Mutating a nanobody against a bacterial DUF86 domain-containing protein

The target is a bacterial DUF86 domain-containing protein: MPPDRKDAARLWDMLDSARTILKYTSGYSYENFLADRKTRDAVERNLEIIGEAARCVSEQTRMLHPGIPWKSIIGLRNILTHDYGGISPEIVWSVVEMKLRPLIRELEGMGLEDHPQSK

Starting nanobody, numbered sequentially along the chain: EVQLVESGGGVVQPGRSLRLSCAASGFSLSTGTSHWVRQAPGKGLEWIGYITKSGITKYNPSLKSLVTISRDDSTNTLYLQMNSLRAEDTAIYYCAKSLIYYDSSGRLSLAIYWGKGTLVTVSS

This is the structural model for those sequences.
Amino acid sequence: MPPDRKDAARLWDMLDSARTILKYTSGYSYENFLADRKTRDAVERNLEIIGEAARCVSEQTRMLHPGIPWKSIIGLRNILTHDYGGISPEIVWSVVEMKLRPLIRELEGMGLEDHPQSK
Amino acid sequence: EVQLVESGGGVVQPGRSLRLSCAASGFSLSTGTSHWVRQAPGKGLEWIGYITKSGITKYNPSLKSLVTISRDDSTNTLYLQMNSLRAEDTAIYYCAKSLIYYDSSGRLSLAIYWGKGTLVTVSS
């Protein structure tokens, strides 16, 4: 199979954005998160980046890594881009607390942790 | 030249066990993720499971009790142990390898390598 640089870049965007969210929310309680609109907006933007990158990963790659919840990730991006009332901060926070670290572990297990992206 | 060569397939009776091997050359199986996938006649590809570079395994929940994936780094060989085989386990079994690396231009790339498959027929 020929190398697929597009998938690698998309996977890296998912990892980088997931790590960025954890960095921005480090040490936060939910109350801190709720009170900090700047951080909430940044978290939501990075979740959109993760979802868009996930949507563009090839079917072959998704099939080989079904431990990543592709449907859920893409579904959240769709909500974030189409819902004028916005998503509940509670739902966003639950994603931060419960979903990002497992995603990061899956992506790192593919070998991404050893390949820093040049800017 | 990266190669993956599956072996150990053949005709087996229902209820028996079978171990498939996948010999890798041109890279180390300890770099990235190694997979087993099968394709039954007239069906699409079905992911069986994988083993990561650190040895963590994950399995398709529908097959979890029937299969075990292991790796021998000294022989660079991936294994699939299958137990209590049934007629529906008749398929071509493939090993696959996903590898993230920097290409000669310094850009991050993903390669997916596939073996040619080994046929397992479960027949009375």
């Amino acid at each position: 199979m020929p190398p697929d640089r597009k998938d690698a870049a998309r996977l890296w965007d998912m990892l980088d954005s997931a790590r960025t969210i954890l960095k921005y929310t480090s040490g936060y309680s939910y109350e801190n998160f709720l009170a900090d609109r700047k951080t909430r907006d940044a978290v939501e933007r990075n979740l959109e980046i993760i979802g868009e990158a996930a949507r563009c990963v090839s079917e072959q790659t998704r099939m080989l890594h079904p431990g990543i919840p592709w449907k859920s990730i893409i579904g959240l991006r769709n909500i974030l881009t189409h819902d004028y009332g916005g998503i509940s901060p509670e739902i966003v926070w639950s994603v931060v607390e419960m979903k990002l670290r497992p995603l990061i572990r899956e992506l790192e297990g593919m070998g991404l942790e050893d390949h820093p992206q040049s800017k | 030249e990266v190669q993956l060569v599956e072996s150990g397939g053949g005709v087996v009776q229902p209820g028996r066990s079978l171990r498939l091997s996948c010999a890798a050359s041109g890279f180390s199986l300890s770099t990235g993720t190694s997979h087993w996938v099968r394709q039954a006649p007239g069906k699409g590809l079905e992911w069986i499971g994988y083993i990561t570079k650190s040895g963590i395994t994950k399995y398709n929940p529908s097959l979890k009790s029937l299969v075990t994936i292991s790796r021998d780094d000294s022989t660079n060989t991936l294994y699939l142990q299958m137990n209590s085989l049934r007629a529906e386990d008749t398929a071509i079994y493939y090993c696959a390898k996903s590898l993230i690396y920097y290409d000669s231009s310094g850009r991050l790339s993903l390669a997916i390598y596939w073996g040619k498959g080994t046929l397992v027929t479960v027949s009375s």

All structures and binding changes here are computed predictions, not measurements.

1. K58P/S109D is predicted to bind worse than the starting design, which remains the parent. Lys58 in CDR2 forms a salt bridge with target Glu106, while Ser109 in CDR3 only grazes target Pro3, Arg5 and Ala8. The variant has no reliable pose. Proline cannot keep the bridge and may distort the backbone, but either mutation could be responsible.

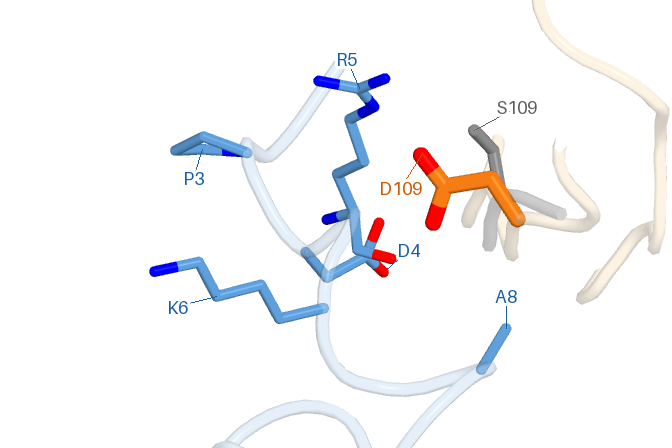
S109D, with the old side chain in gray, the new one in orange, and target Pro3, Asp4, Arg5, Lys6 and Ala8 in blue. These views use one predicted model apiece and draw its polar contacts as dashes; a bond that most other predictions lack is treated as absent in the text.

2. With H35M, predicted affinity falls sharply. His35 in CDR1 rests against target Leu64 and His65 and hydrogen-bonds to the Leu64 backbone. The variant cannot be placed with confidence, but a long, nonpolar methionine may fit poorly where a compact polar group sat.

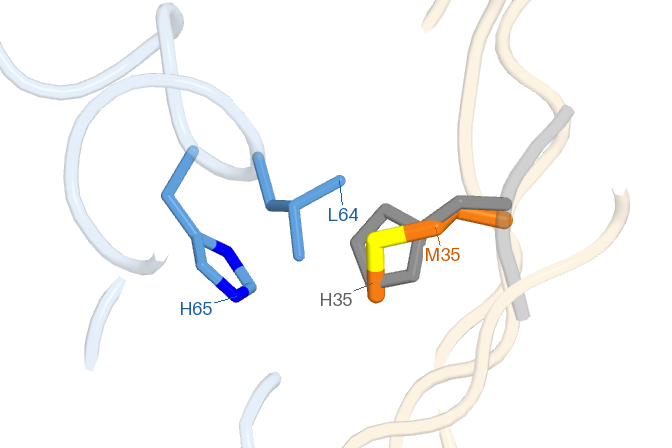
H35M beside target Leu64 and His65.

3. S109R is predicted to be neutral. Arginine turns a marginal contact into a salt bridge with target Asp4, and binder Arg107 loses an unfavorable approach to target Arg5. However, binder Leu110 gives up its backbone hydrogen bond to Asp4, so the effects may cancel. Neutral variants are not carried forward.

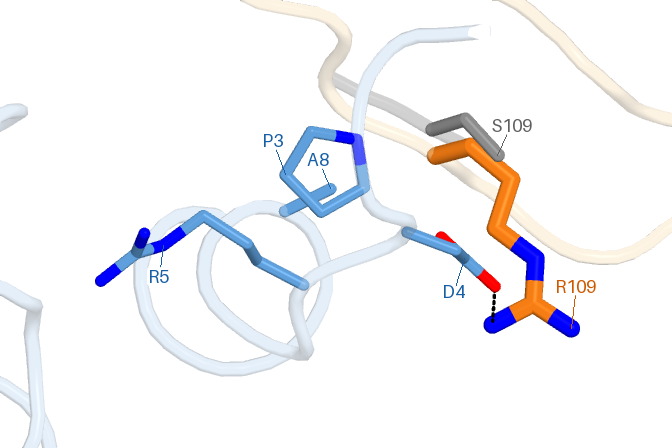
S109R with target Pro3, Asp4, Arg5 and Ala8.

4. S109I leaves predicted affinity about the same. Isoleucine leans on target Arg5, and framework Trp47 gains a hydrogen bond to the backbone of target Leu64. Since serine, arginine and isoleucine fare alike, position 109 probably contributes little.

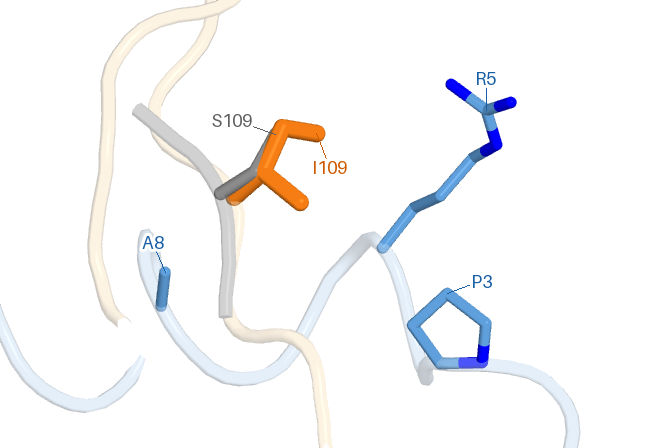
S109I near target Pro3, Arg5 and Ala8.

5. I112W is predicted to be strongly deleterious. Ile112 in CDR3 lies against Gln60 and Leu64 on a target helix. No trustworthy pose emerges for the variant, though a plausible reading is that the indole ring is too bulky for this spot.

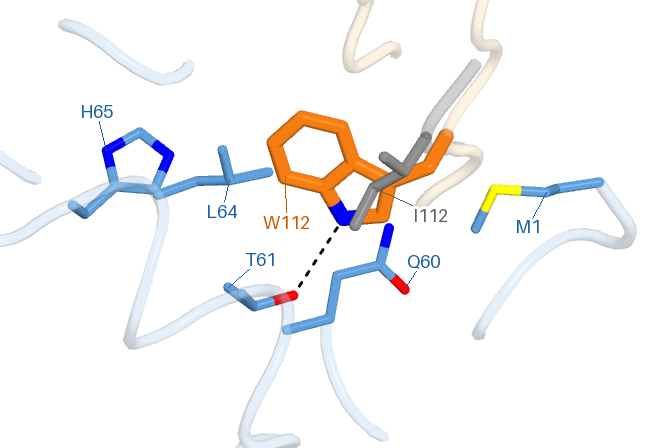
I112W with target Gln60, Thr61, Leu64 and His65.

6. S98E is predicted to bind better and becomes the parent. Ser98 in CDR3 already hydrogen-bonds to target His65; glutamate keeps that bond and also packs against the histidine. Its longer reach and carboxylate may suit the imidazole well enough to outweigh two lost contacts, binder Thr33 with His65 and binder Leu110 with target Thr61.

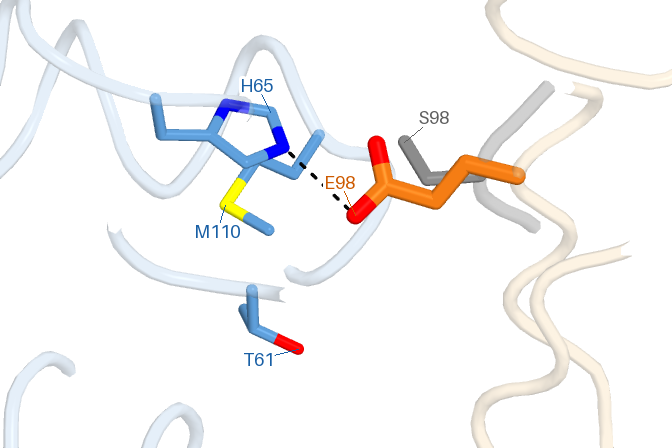
S98E with target Thr61, His65 and Met110.

7. H35N, on the new parent, is predicted to be neutral. Both histidine and asparagine touch target Leu64 here. Elsewhere, binder Tyr50 gains packing with target Glu106, while binder Ile100 loses it with target Met110. Given the methionine result, position 35 seems to prefer a compact polar residue.

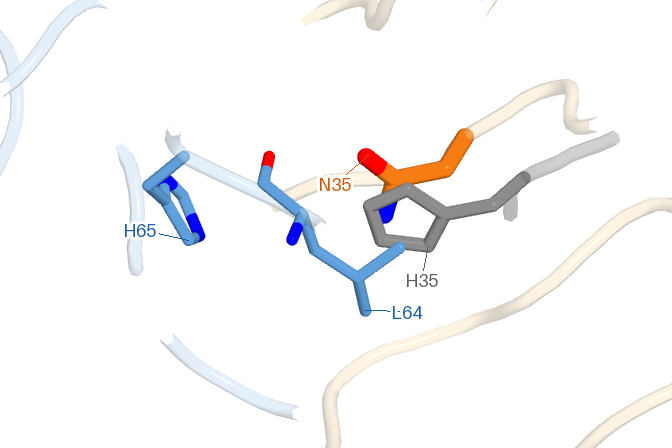
H35N next to target Leu64 and His65.

8. For L110K, predicted affinity is much lower. Leu110 in CDR3 makes a backbone-to-backbone hydrogen bond with target Asp4, which lysine could in principle keep. The trouble may be a charge placed near nonpolar target residues such as Ala8, Leu11 and Met110, although there is no dependable pose to confirm it.

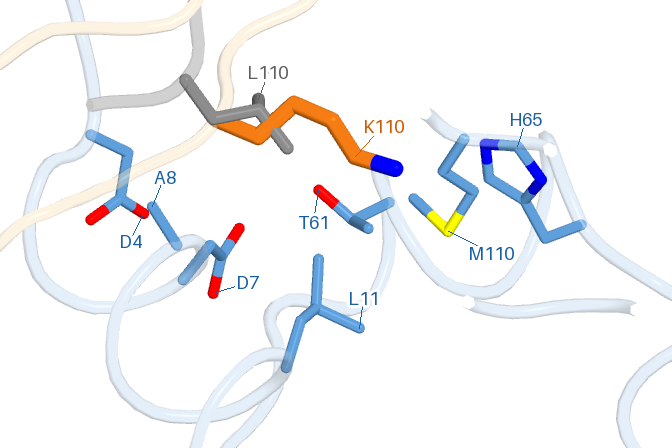
L110K laid onto the parent's pose, with target Asp4, Ala8, Leu11 and Met110.

9. R107D/L108Y is predicted to bind about as well as the parent. In CDR3, Asp107 trades a like-charge encounter with target Arg5 for a salt bridge with target Lys6. Tyr108 keeps leucine's contact with target Ala8, adds target Ala9 and His115, and hydrogen-bonds to the backbone of target Leu112. These gains may be offset as binder Ile100 leaves that leucine and binder Leu110 loses its bond to target Asp4.

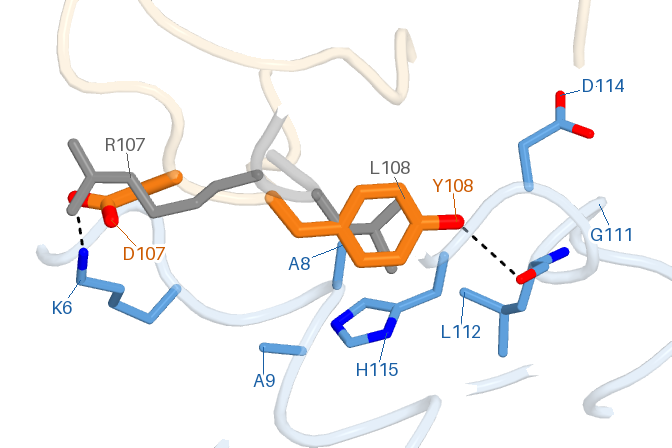
R107D/L108Y with target Lys6, Ala8, Ala9, Leu112 and His115.

10. R107Q makes no real difference to predicted affinity. Glutamine removes the like-charge pairing with target Arg5, but also most of the packing against it. The repulsion is apparently either minor or balanced by that packing.

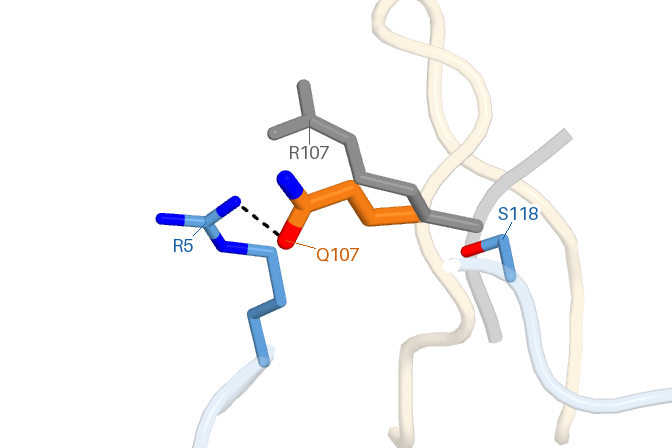
R107Q near target Arg5 and Ser118.

11. T33V/S54D is predicted to be beneficial, and both mutations join S98E in the parent. Thr33 in CDR1 has no consistent target contact at this stage, whereas valine meets target Met110, a natural hydrophobic pairing. Binder Tyr50 gains packing with target Glu106, and framework Val37 loses it with target Met63. Position 54 in CDR2 makes no lasting contact either way, so valine is the likelier contributor, but the pair does not separate their effects.

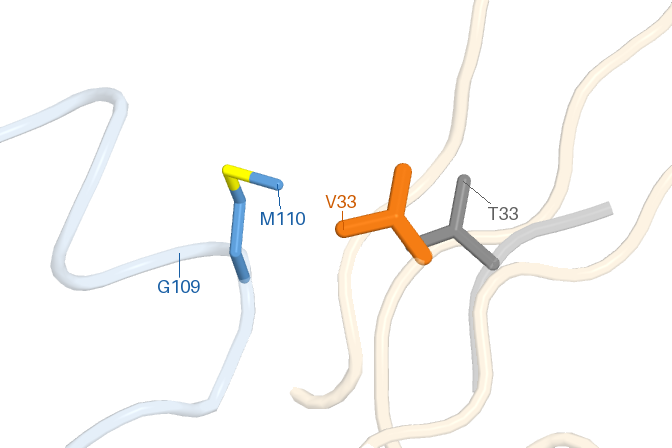
T33V beside target Gly109 and Met110.

12. I100H is predicted to bind far worse. Ile100 in CDR3 packs against target Met110, Leu112 and His115, and its backbone hydrogen-bonds to His115. Histidine keeps all of this except the Met110 contact, and binder Tyr50 also loses packing with target Glu106. A polar ring is probably a poor substitute for an aliphatic chain in this largely hydrophobic patch.

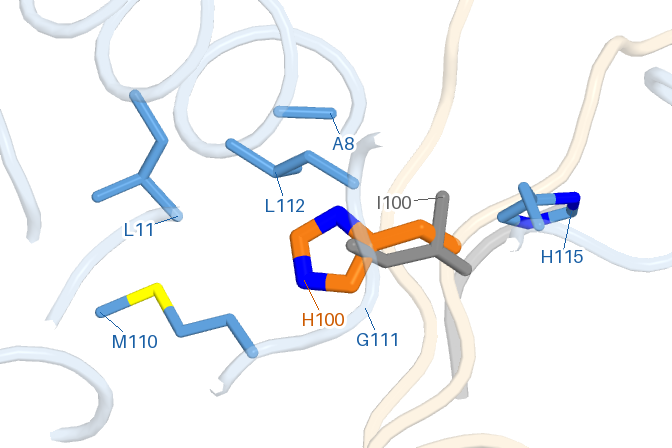
I100H among target Ala8, Leu11, Met110, Leu112 and His115.

13. With G32R/V33T, predicted affinity falls steeply. Gly32 in CDR1 only skims target Gly109 and Met110, and arginine there gains a salt bridge with target Asp114. Restoring Thr33, however, gives up valine's packing with Met110. Binder His35 gains a hydrogen bond to the target Leu64 backbone, while binder Tyr50 loses target His65. The result fits a role for Val33, though replacing a flexible glycine could also be costly.

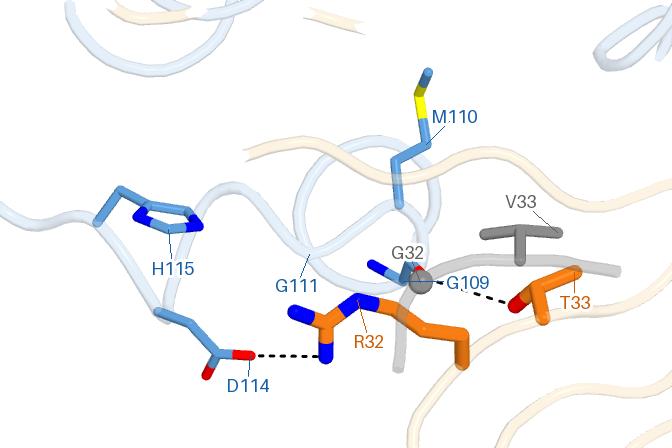
G32R/V33T with target Gly109, Met110 and Asp114.

14. Predicted affinity rises with T52N, which is carried into the parent. Thr52 in CDR2 hardly reaches target Gly109, but asparagine settles against it. Neighboring binder Lys53 gains both packing and a backbone-to-backbone hydrogen bond with that glycine, whose lack of a side chain probably lets the loop come close. Binder His35 also bonds to the target Leu64 backbone, binder Arg107 no longer crowds the charge of target Arg5, and binder Tyr101 loses target Pro3.

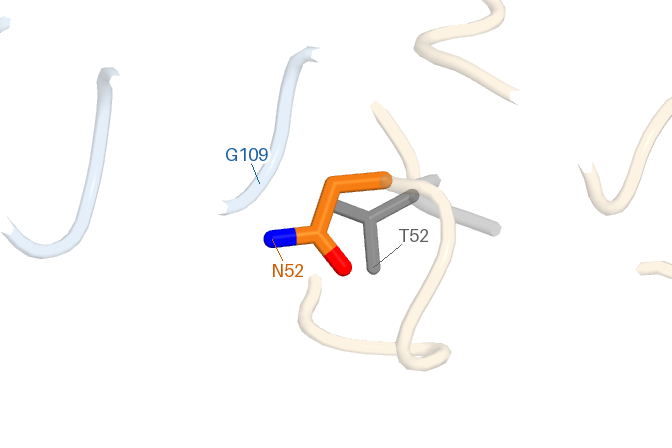
T52N next to target Gly109.

15. N52L/I112P is predicted to be highly deleterious. Binder Leu52 still touches target Gly109, and binder Pro112 still touches target Gln60 and Leu64. Binder Lys53 loses packing with target Asp114, while binder Tyr102 gains contacts with target Pro116 and Lys119. These shifts do not explain so large a drop; proline may strain CDR3, or leucine may suit CDR2 poorly.

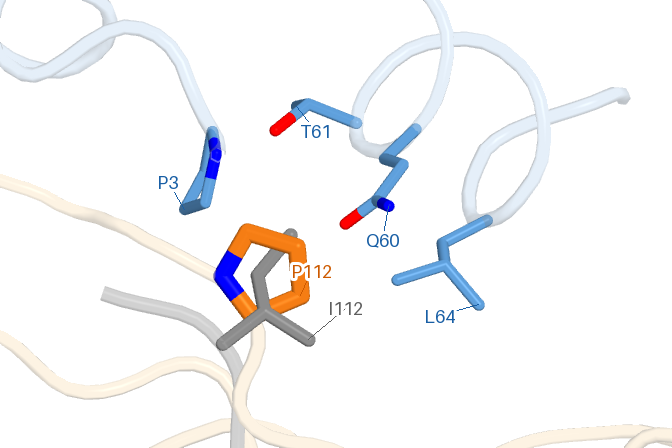
I112P with target Pro3, Gln60, Thr61 and Leu64.

16. H35N/Y102L leaves predicted affinity essentially unchanged. Binder Asn35 stays against target Leu64 but loses the backbone hydrogen bond and the contact with target His65. Leu102 in CDR3 keeps target His115 but lacks tyrosine's reach to Pro116 and Gln117. In possible compensation, binder Glu98 meets target Leu64 and binder Asp103 forms a salt bridge with target Arg5, although binder Arg107 again sits near that positive charge.

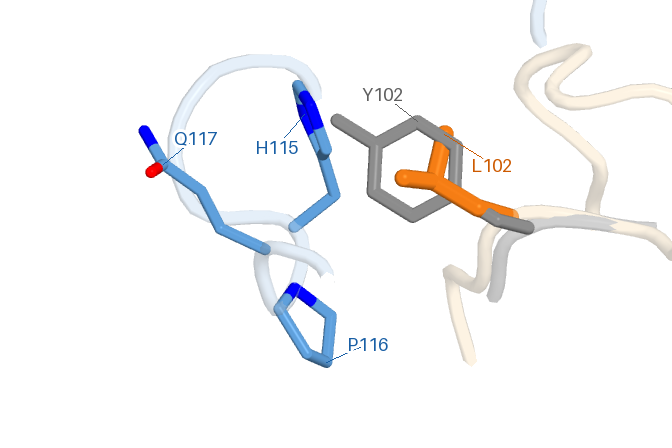
Y102L beside target His115, Pro116 and Gln117.

17. Y50E is predicted to bind much worse. Tyr50 in CDR2 lies against target His65 and Glu106 and hydrogen-bonds to the latter, whereas glutamate merely brushes target Leu64 and His65. Binder Asn52 and Lys53 also lose their hold on target Gly109, though framework Trp114 gains a hydrogen bond to target Gln60. Removing the ring and placing an acid near Glu106 probably loosens CDR2.

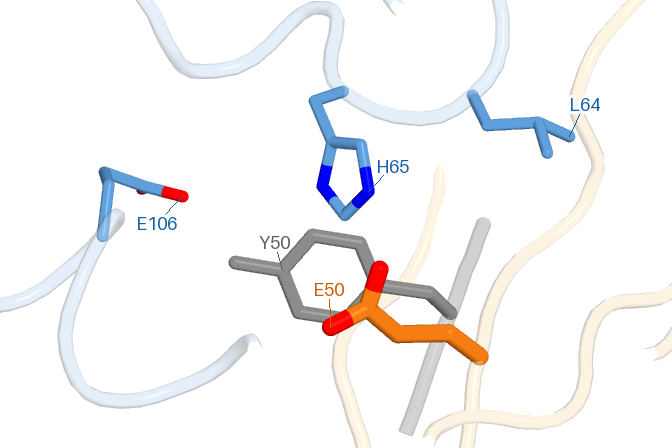
Y50E with target Leu64, His65 and Glu106.

The best design is variant 14, carrying T33V/T52N/S54D/S98E, with predicted affinity far higher than at the start: EVQLVESGGGVVQPGRSLRLSCAASGFSLSTGVSHWVRQAPGKGLEWIGYINKDGITKYNPSLKSLVTISRDDSTNTLYLQMNSLRAEDTAIYYCAKELIYYDSSGRLSLAIYWGKGTLVTVSS

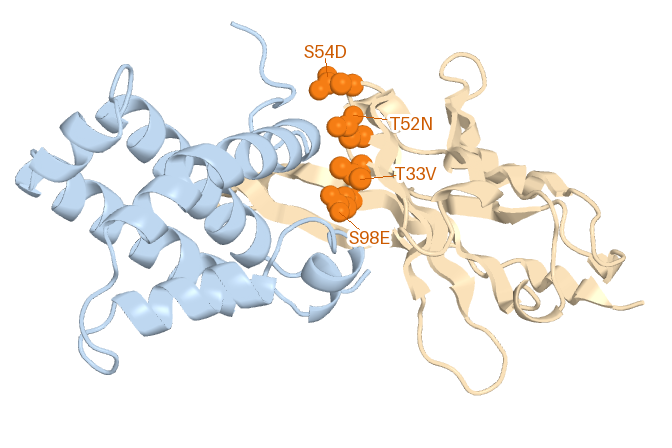
The whole final complex, with the target in pale blue, the nanobody in pale orange and the T33V/T52N/S54D/S98E side chains as orange spheres.

The predictions favor a binder that covers the target from Gln60 to Pro66 and around Glu106 to His115. On the first stretch, they favor binder Glu98 against target His65, a compact polar histidine or asparagine at binder position 35, and isoleucine at 112, flanked by framework Leu45, Trp47 and Trp114. On the second, they favor aromatic Tyr50 and probably positive Lys58 facing target Glu106, Asn52 close to target Gly109, and probably a small hydrophobe at 33 against target Met110. Binder positions 100 and 110 also do best as aliphatic residues, although Ile100 is not among the final model's steady contacts.

The predictions argue against methionine at binder position 35, an acid at 50, a polar ring at 100, lysine at 110 and great bulk at 112. Prolines at 58 and 112 are suspect, though neither is tested alone. Positions 102 and 107 to 109 tolerate several substitutions, but new salt bridges from this part of CDR3 to the target's N-terminal segment bring no predicted gain.